# Minibinder design against a uracil-DNA glycosylase-like domain

The target was a uracil-DNA glycosylase-like domain-containing protein from a Candidatus Bathyarchaeota archaeon.

Target sequence: MRVCTPFLDRQLKVIKPRIIMTLGRHSTAYIFSKMGIKFYGITRVHGRVYEAEFLGWKCYVIPTFHPAAALYNVNLRDDLLEDLLKMKSILEASEKS

Starting binder: MEVIFIDDENEIFLFSDGKLYYFDESGKIIDLDEDLDEFEEIVDDEDLKEFIKFLREILKKLQ

This is the structural model for those sequences.
Amino acid sequence: MRVCTPFLDRQLKVIKPRIIMTLGRHSTAYIFSKMGIKFYGITRVHGRVYEAEFLGWKCYVIPTFHPAAALYNVNLRDDLLEDLLKMKSILEASEKS
Amino acid sequence: MEVIFIDDENEIFLFSDGKLYYFDESGKIIDLDEDLDEFEEIVDDEDLKEFIKFLREILKKLQ
Repeated sequence: MRVCTPFLDRQLKVIKPRIIMTLGRHSTAYIFSKMGIKFYGITRVHGRVYEAEFLGWKCYVIPTFHPAAALYNVNLRDDLLEDLLKMKSILEASEKS
Repeated sequence: MEVIFIDDENEIFLFSDGKLYYFDESGKIIDLDEDLDEFEEIVDDEDLKEFIKFLREILKKLQ
């Protein structure tokens, strides 16, 4: 995870996104470790909206399922869609404030 | 306003101003609305390719 995390960290610092969506348990666990939050499993946390503060910017973190799991399981596909709609709702709310 | 997607393979996608982008490990940025074929040549993951098509459809509906 050594080489990949510096690239990701650099992009996050440049872009300062309003929302980060993590697609799967490993990416979620990594971002939670940067937030100081314990990860208990993707099924528990998907679709939840976490507020994070990184080096000088605030953003929301929304975990969801890995694409491979969601494409072929209709229940996970519906959950992924709901999680994306939650992200859209937050984007729209933040753009109007 | 910008949304970053991060998958378990450390692939990064950016949604900004109605457009979706892929960032490869070399720092190349691929516009998934203009250059989807280029993305599909680089990525050897059929499930990811299918997910990107699904994601693009959903994001278009959000506009």

All structures, and all gains, losses and neutral results, were computed rather than measured.

## Candidate 1

The starting binder, the first parent, received p.Phe5Met, p.Phe23Leu and p.Glu34Lys. Phe5, on its first strand, lay against target Met21, Leu23 and Leu84. Phe23 met target Phe7 and Gln11, and Glu34 was outside the interface.

The modelled interface improved, and this became the parent. Met5 gave up only target Leu84, Leu23 kept its predecessor's partners, and Lys34 stayed clear. Flexible methionine may fit better than a ring, though no mutation was tested alone.

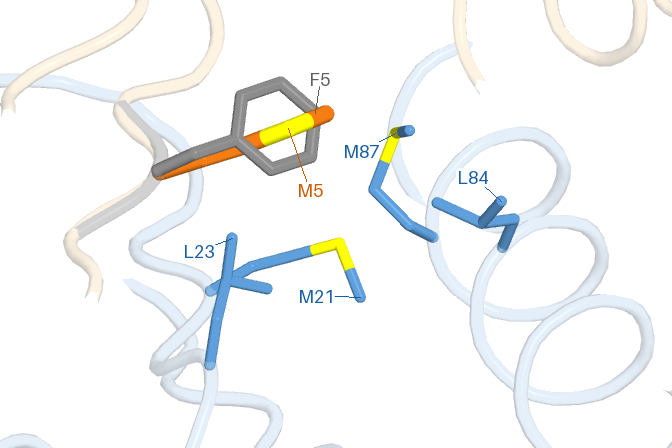
Binder p.Phe5Met (old side chain gray, new orange) beside target Met21, Leu23, Leu84 and Met87 (blue). Dashes in these pictures mark polar contacts in a single prediction; the text follows the consensus of the predictions, so the two can differ.

## Candidate 2

The mutations were p.Ile4Trp, p.Asn10Gly and p.Ile58Leu. Ile4 touched target Ile15 and Pro17 and formed backbone hydrogen bonds with Ile19 and Met21. Asn10 grazed the target, and helical Ile58 met target Leu81.

Predicted affinity was essentially unchanged, so the parent stayed. Trp4 preserved the strand pairing and Leu58 added target Leu80 and Leu84, but binder Glu2 lost backbone hydrogen bonds, perhaps offsetting this.

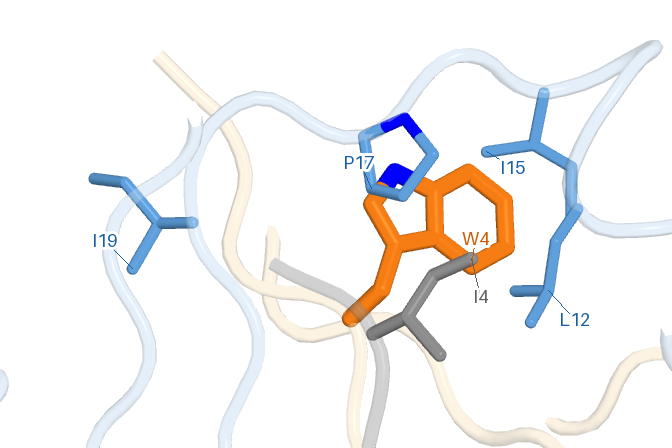
Binder p.Ile4Trp with target Leu12, Ile15, Pro17 and Ile19.

## Candidate 3

This candidate combined p.Ile4Arg, p.Leu14Ile and p.Gln63Asn. Ile4 rested on target Ile15 and Pro17, Leu14 brushed Ile15, and Gln63 had no lasting partner.

The modelled interaction got weaker, and the candidate was dropped. Arg4 retained the old contacts but placed a charge on a nonpolar patch, a plausible cost. Ile14 drew away from the target.

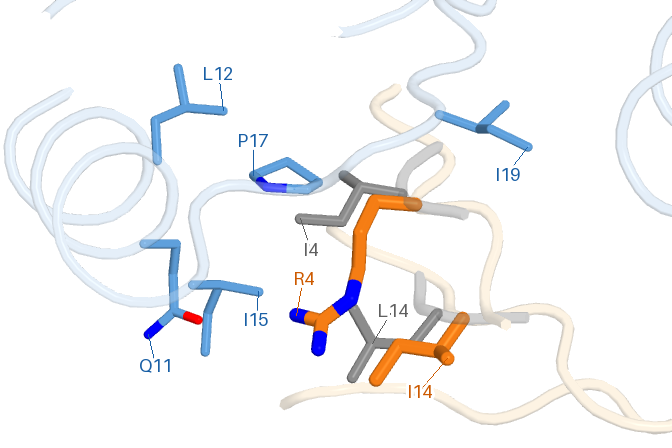
Binder p.Ile4Arg and p.Leu14Ile with target Gln11, Leu12, Ile15, Pro17 and Ile19.

## Candidate 4

Next came p.Glu2Val, p.Asp7Val and p.Leu55Phe. Glu2 made backbone hydrogen bonds with target Arg18 and Ile19 and sat near Leu91 and the like-charged Glu95. Asp7 touched target Leu23, and Leu55 touched Leu84.

Predicted affinity was lower, and the parent stood. Val7 added target His66 and Pro67, but Val2 lost the backbone bonds and binder Asp8 loosened from target Gly24 and Arg25. Those losses probably outweighed the added packing.

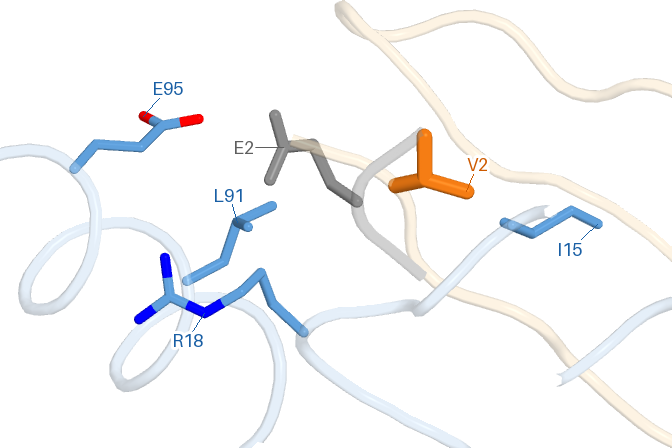
Binder p.Glu2Val with target Ile15, Arg18, Leu91 and Glu95.

## Candidate 5

The binder's second helix took p.Glu50Thr, p.Phe51Val and p.Leu62Tyr. Glu50 had contacted target Leu71; Phe51, Pro67 and Leu80; and Leu62, Leu84, Leu85 and Lys88.

The modelled interface held about level, and nothing was kept. Val51 lost target Leu80, while Tyr62 traded Leu84 for Leu81. The ring at position 51 appeared dispensable in this combination.

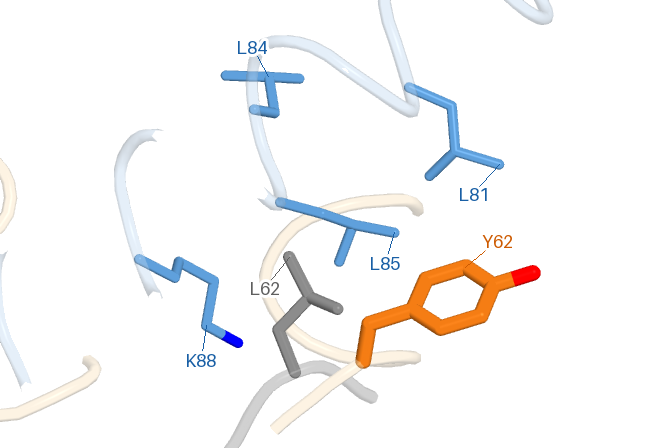
Binder p.Leu62Tyr with target Leu81, Leu84, Leu85 and Lys88.

## Candidate 6

The same helix received p.Phe51Leu, p.Phe54Leu and p.Leu59Ala. Both phenylalanines reached target Leu80, with Phe51 also on Pro67 and Phe54 on Arg77. Leu59 skimmed target Met87.

The set was predicted to destabilize the complex and was discarded. Both new leucines touched only target Pro67, Ala59 lost contact, and binder Glu50 left target Leu71. Thinner hydrophobic packing was a likely cause.

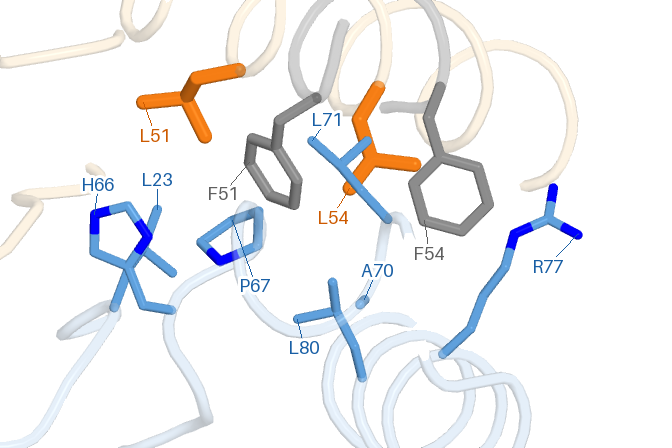
Binder p.Phe51Leu and p.Phe54Leu with target Leu23, His66, Pro67, Ala70, Leu71, Arg77 and Leu80.

## Candidate 7

At the C-terminus, p.Leu62Ile accompanied p.Gln63Asn. Leu62 lay against target Leu84, Leu85 and Lys88, hydrogen-bonding to Lys88 through its backbone. Gln63 was free.

Predicted affinity hardly moved, leaving the parent in place. Ile62 kept the packing without the hydrogen bond, and Asn63 only grazed target Lys88, consistent with conservative swaps.

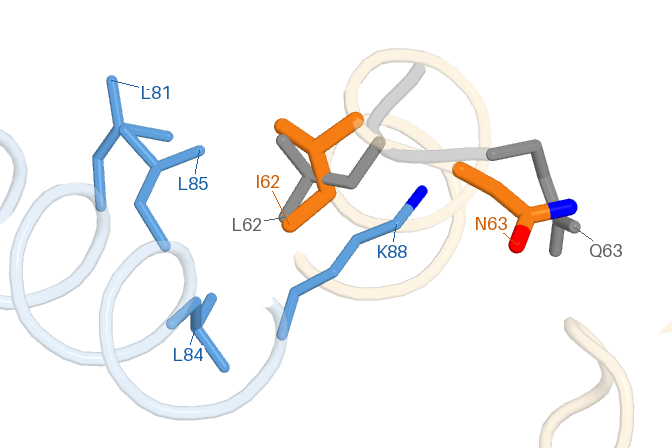
Binder p.Leu62Ile and p.Gln63Asn with target Leu81, Leu84, Leu85 and Lys88.

## Candidate 8

Here p.Ile4Trp joined p.Phe51Thr and p.Phe54Val. Ile4 contacted target Ile15 and Pro17, while the phenylalanines covered target Pro67, Arg77 and Leu80.

The modelled interaction got stronger, making this the parent. Trp4 kept the same partners, Thr51 and Val54 settled on target Pro67, and Val54 also reached Leu71. Compact, β-branched side chains may seat the helix better than the leucines of candidate 6, although Trp4 may also have contributed.

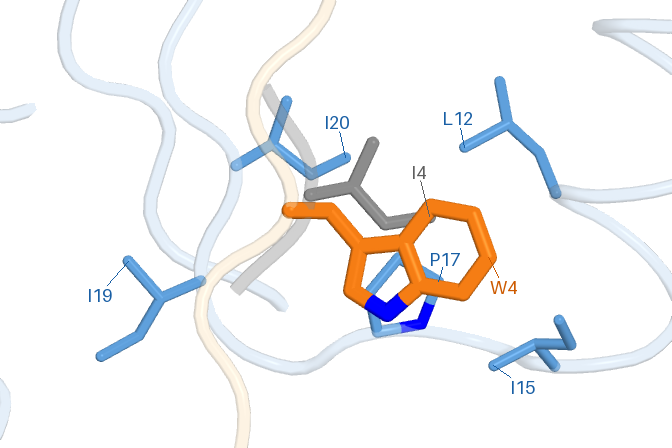
Binder p.Ile4Trp with target Leu12, Ile15, Pro17, Ile19 and Ile20.

## Candidate 9

The mutations were p.Met1Ala, p.Asn10His and p.Glu50Phe. Met1 touched target Ile19, Leu91, Ser94 and Glu95. Asn10 hydrogen-bonded to the target's Val3 backbone, and Glu50 met target Ala68 and Leu71.

The modelled interface deteriorated, so the parent remained. His10 and Phe50 kept their partners, but Ala1 scarcely reached the target, and binder Lys53 and Val54 left target Leu71. Losing methionine's long side chain probably mattered.

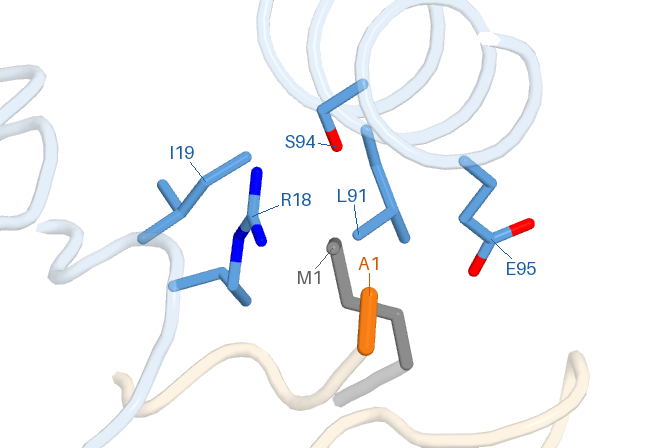
Binder p.Met1Ala with target Arg18, Ile19, Leu91, Ser94 and Glu95.

## Candidate 10

This candidate paired p.Met5Trp with p.Glu25Tyr. Met5 sat against target Met21 and Leu23, and Glu25 brushed target Arg2 and Phe7.

Predicted affinity was much lower, and both were rejected. Trp5 additionally reached target Leu84 and Met87, and Tyr25 lay on Phe7. Despite these contacts, the indole may have been too bulky between the target's strand and helix.

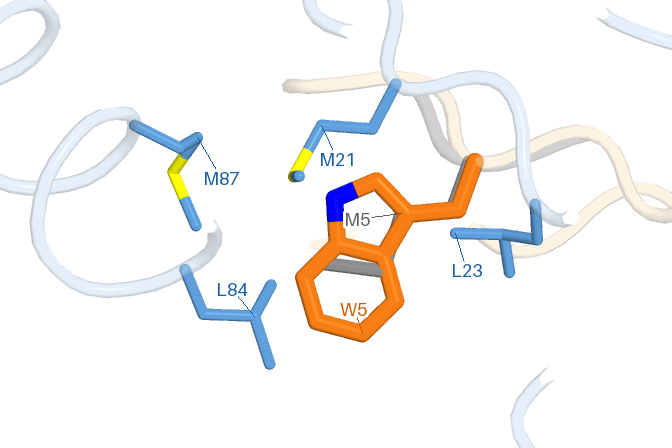
Binder p.Met5Trp with target Met21, Leu23, Leu84 and Met87.

## Candidate 11

Starting residues returned through p.Trp4Ile, p.Met5Phe and p.Val54Phe. Trp4 had touched target Ile15 and Pro17; Met5, Met21 and Leu23; and Val54, Pro67 and Leu71.

The reversions were predicted to destabilize the complex and were not kept. Phe5 added target Leu84 and Met87, Phe54 exchanged Leu71 for Leu80, and binder Phe15 lost target Met87 and Leu91. A ring at position 5 may again have crowded the interface.

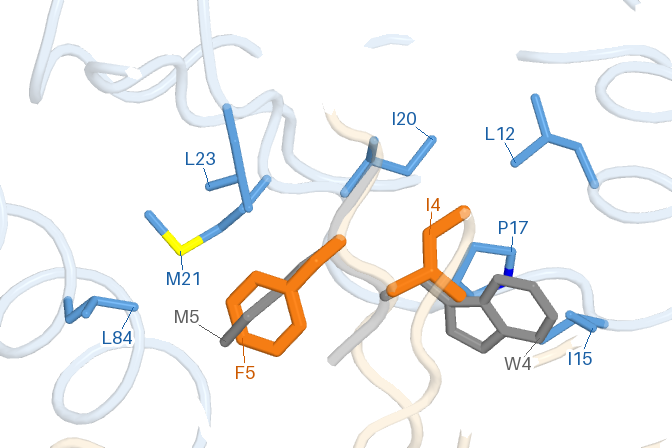
Binder p.Trp4Ile and p.Met5Phe with target Leu12, Ile15, Pro17, Ile20, Met21, Leu23 and Leu84.

## Candidate 12

Next were p.Asp8Glu, p.Glu25Met and p.Glu50Leu. Asp8, in a loop, hydrogen-bonded to the backbones of target Leu23, His26 and Ser27 and to the Ser27 side chain. Glu25 grazed target Arg2 and Phe7, and Glu50 met Ala68 and Leu71.

The modelled interaction got far weaker, and the parent stayed. Met25 touched target Cys4 and Phe7 and Leu50 kept its partners, but Glu8 lost all those hydrogen bonds. Aspartate seemed to cap the start of a target helix, a site glutamate probably overshot.

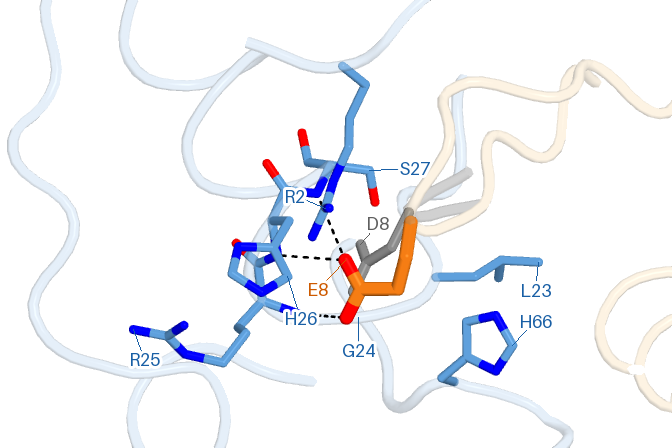
Binder p.Asp8Glu with target Arg2, Leu23, Gly24, Arg25, His26, Ser27 and His66.

## Candidate 13

The binder received p.Glu2Asp, p.Asp24Leu and p.Leu55Asn. Glu2 and Asp24 only skimmed target Ile19 and Phe7, respectively, while Leu55 rested on target Pro67.

The modelled interface deteriorated sharply, and the candidate was dropped. The new residues kept these partners, but binder Glu57 lost its salt bridge with target Arg77. Polar asparagine in a nonpolar setting may have unsettled the helix.

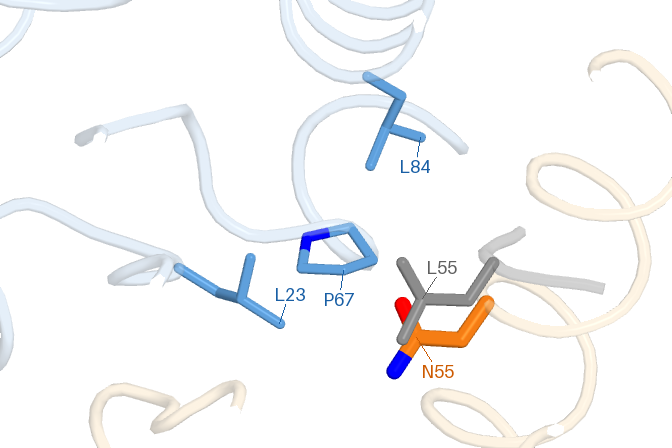
Binder p.Leu55Asn with target Leu23, Pro67 and Leu84.

## Candidate 14

This candidate carried p.Trp4Ile, p.Met5Phe and p.Thr51Phe. Trp4 lay on target Ile15 and Pro17, Met5 on Met21 and Leu23, and Thr51 on Pro67.

Predicted affinity fell, and the parent was retained. Ile4 added target Ile20, Phe5 added Leu84, and Phe51 spread onto Leu23, Leu71 and Leu80. However, binder Asp8 and Glu9 lost hydrogen bonds to target Leu23 and His66, suggesting that the rings displaced this loop.

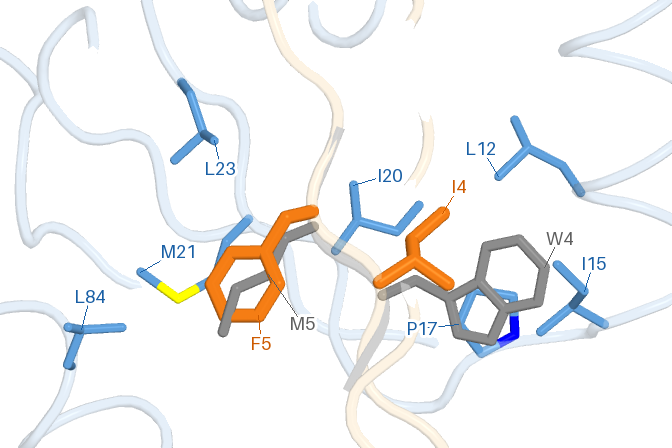
Binder p.Trp4Ile and p.Met5Phe with target Leu12, Ile15, Pro17, Ile20, Met21, Leu23 and Leu84.

## Candidate 15

Here p.Asp8Glu came with p.Leu59Lys. Asp8 held its hydrogen-bond network around target Ser27, and Leu59 touched target Leu84.

The pair was predicted to destabilize the complex greatly and was discarded. Glu8 bonded to the backbone of target Arg25, His26 and Ser27 but lost the bonds to Leu23 and the Ser27 side chain. Lys59 left the interface. As in candidate 12, glutamate was probably too long, and the lost leucine may have compounded this.

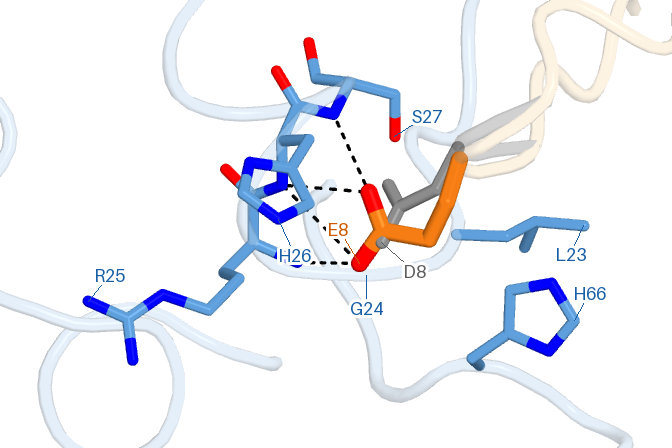
Binder p.Asp8Glu with target Leu23, Gly24, Arg25, His26, Ser27 and His66.

## Candidate 16

The mutations were p.Asp47Thr and p.Leu62Ile. Asp47 grazed target Ala68. Leu62 contacted target Leu81, Leu84 and Leu85, with a backbone hydrogen bond to Lys88.

Predicted affinity was higher, and this became the parent. Ile62 kept those interactions and added packing against target Lys88, Thr47 remained peripheral, and binder Glu11 gained a salt bridge with target Arg2. Since Ile62 brought no gain in candidate 7, the benefit may have depended on Thr47 or the remodelled helix.

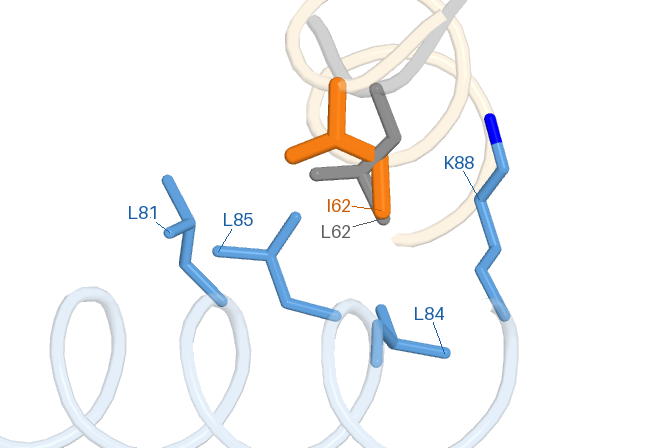
Binder p.Leu62Ile with target Leu81, Leu84, Leu85 and Lys88.

## Candidate 17

This candidate combined p.Asn10Gly, p.Lys19Gln and p.Ile58Leu. Asn10 touched target Arg2, Lys19 was outside the interface, and Ile58 met target Arg77, Leu80, Leu81 and Leu84.

The modelled interaction was about as strong as before, so the parent stood. Gly10 loosened and the salt bridge to target Arg2 disappeared, but Leu58 kept every partner, suggesting that either isomer fitted.

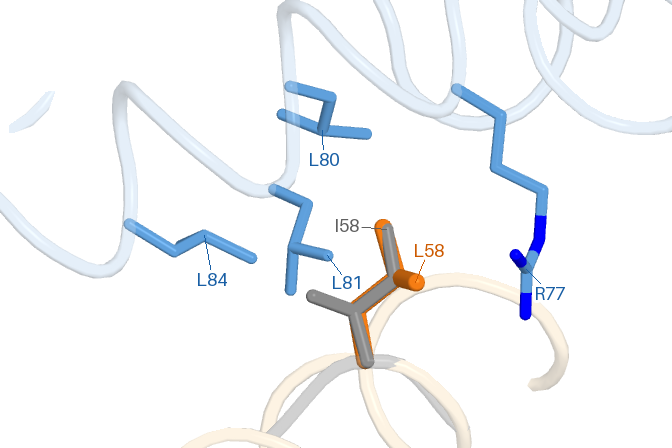
Binder p.Ile58Leu with target Arg77, Leu80, Leu81 and Leu84.

## Candidate 18

Here p.Asn10Gly and p.Ile58Leu came with p.Glu50Lys. Asn10 contacted target Arg2; Ile58, Arg77 and the nearby leucines; and Glu50, Ala68 and Leu71.

Predicted affinity stayed level, and nothing was adopted. Gly10 lost contact, while Leu58 and Lys50 kept their partners. Position 50 probably worked through its aliphatic stem more than its charge.

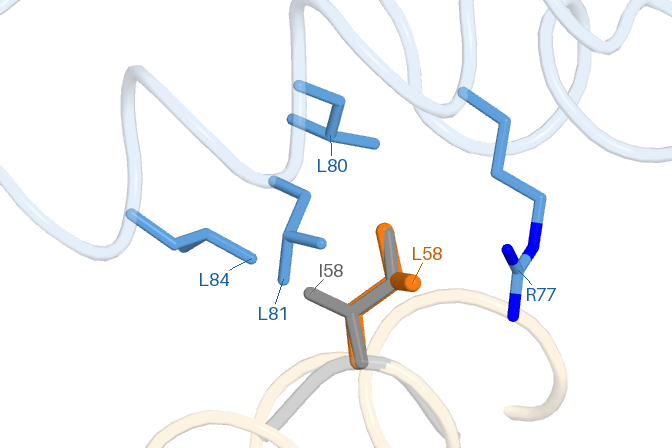
Binder p.Ile58Leu with target Arg77, Leu80, Leu81 and Leu84.

## Candidate 19

The binder received p.Asp24Asn, p.Leu59Phe and p.Ile62Leu. Asp24 brushed target Arg2, Leu59 touched Leu84, and Ile62 spanned Leu81, Leu84, Leu85 and Lys88.

The modelled interface deteriorated, and the parent remained. Asn24 lost contact, Phe59 added target Met87, and Leu62 stopped packing against Leu81 and Lys88. The ring or the leucine may have loosened the helix end.

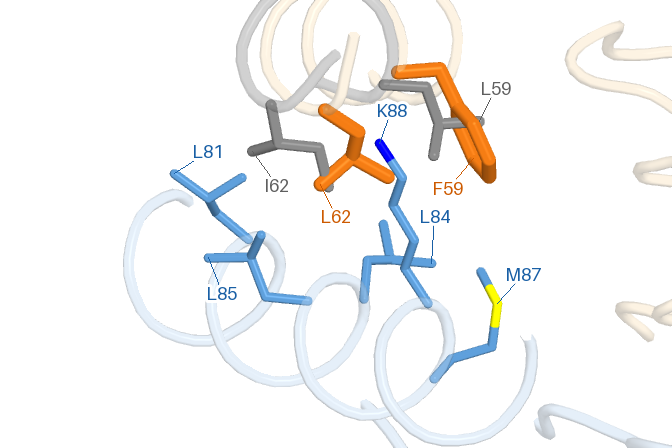
Binder p.Ile62Leu and p.Leu59Phe with target Leu81, Leu84, Leu85, Met87 and Lys88.

## Final design

Candidate 16 was the best overall, combining the mutations of candidates 1, 8 and 16. Its predicted affinity was far higher than the starting binder's, and its interface was modelled with confidence.

Final binder: MEVWMIDDENEIFLFSDGKLYYLDESGKIIDLDKDLDEFEEIVDDETLKETIKVLREILKKIQ

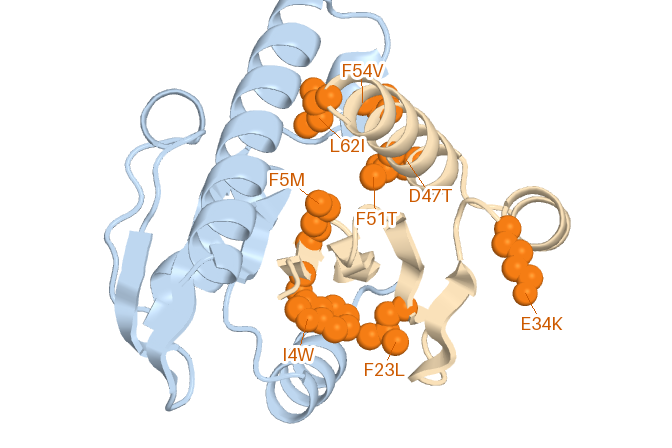
The final complex, with the target pale blue, the binder pale orange and side chains that differ from the start as orange spheres.

## What the predictions favored

The predictions favored a binder strand paired with target Ile19 to Leu23, with a long Met1 beside target Leu91, a hydrophobic residue such as Trp4 over Ile15 and Pro17, and flexible Met5 against Met21 and Leu23. Binder Asp8 supplied a short carboxylate for target His26 and Ser27.

On the binder's helix, they favored compact Thr51 and Val54 with nonpolar Leu55 around target Pro67. Aliphatic side chains at 58, 59 and 62 suited the target's leucine-rich face from Leu80 to Leu85.

Glu8, Trp5 and Asn55 accompanied the largest predicted losses, and Arg4, Ala1 and a restored Phe5 accompanied more moderate ones. Each came with other mutations, so these cautions were inferences. Extra contacts from bulky rings were no reliable route to higher predicted affinity.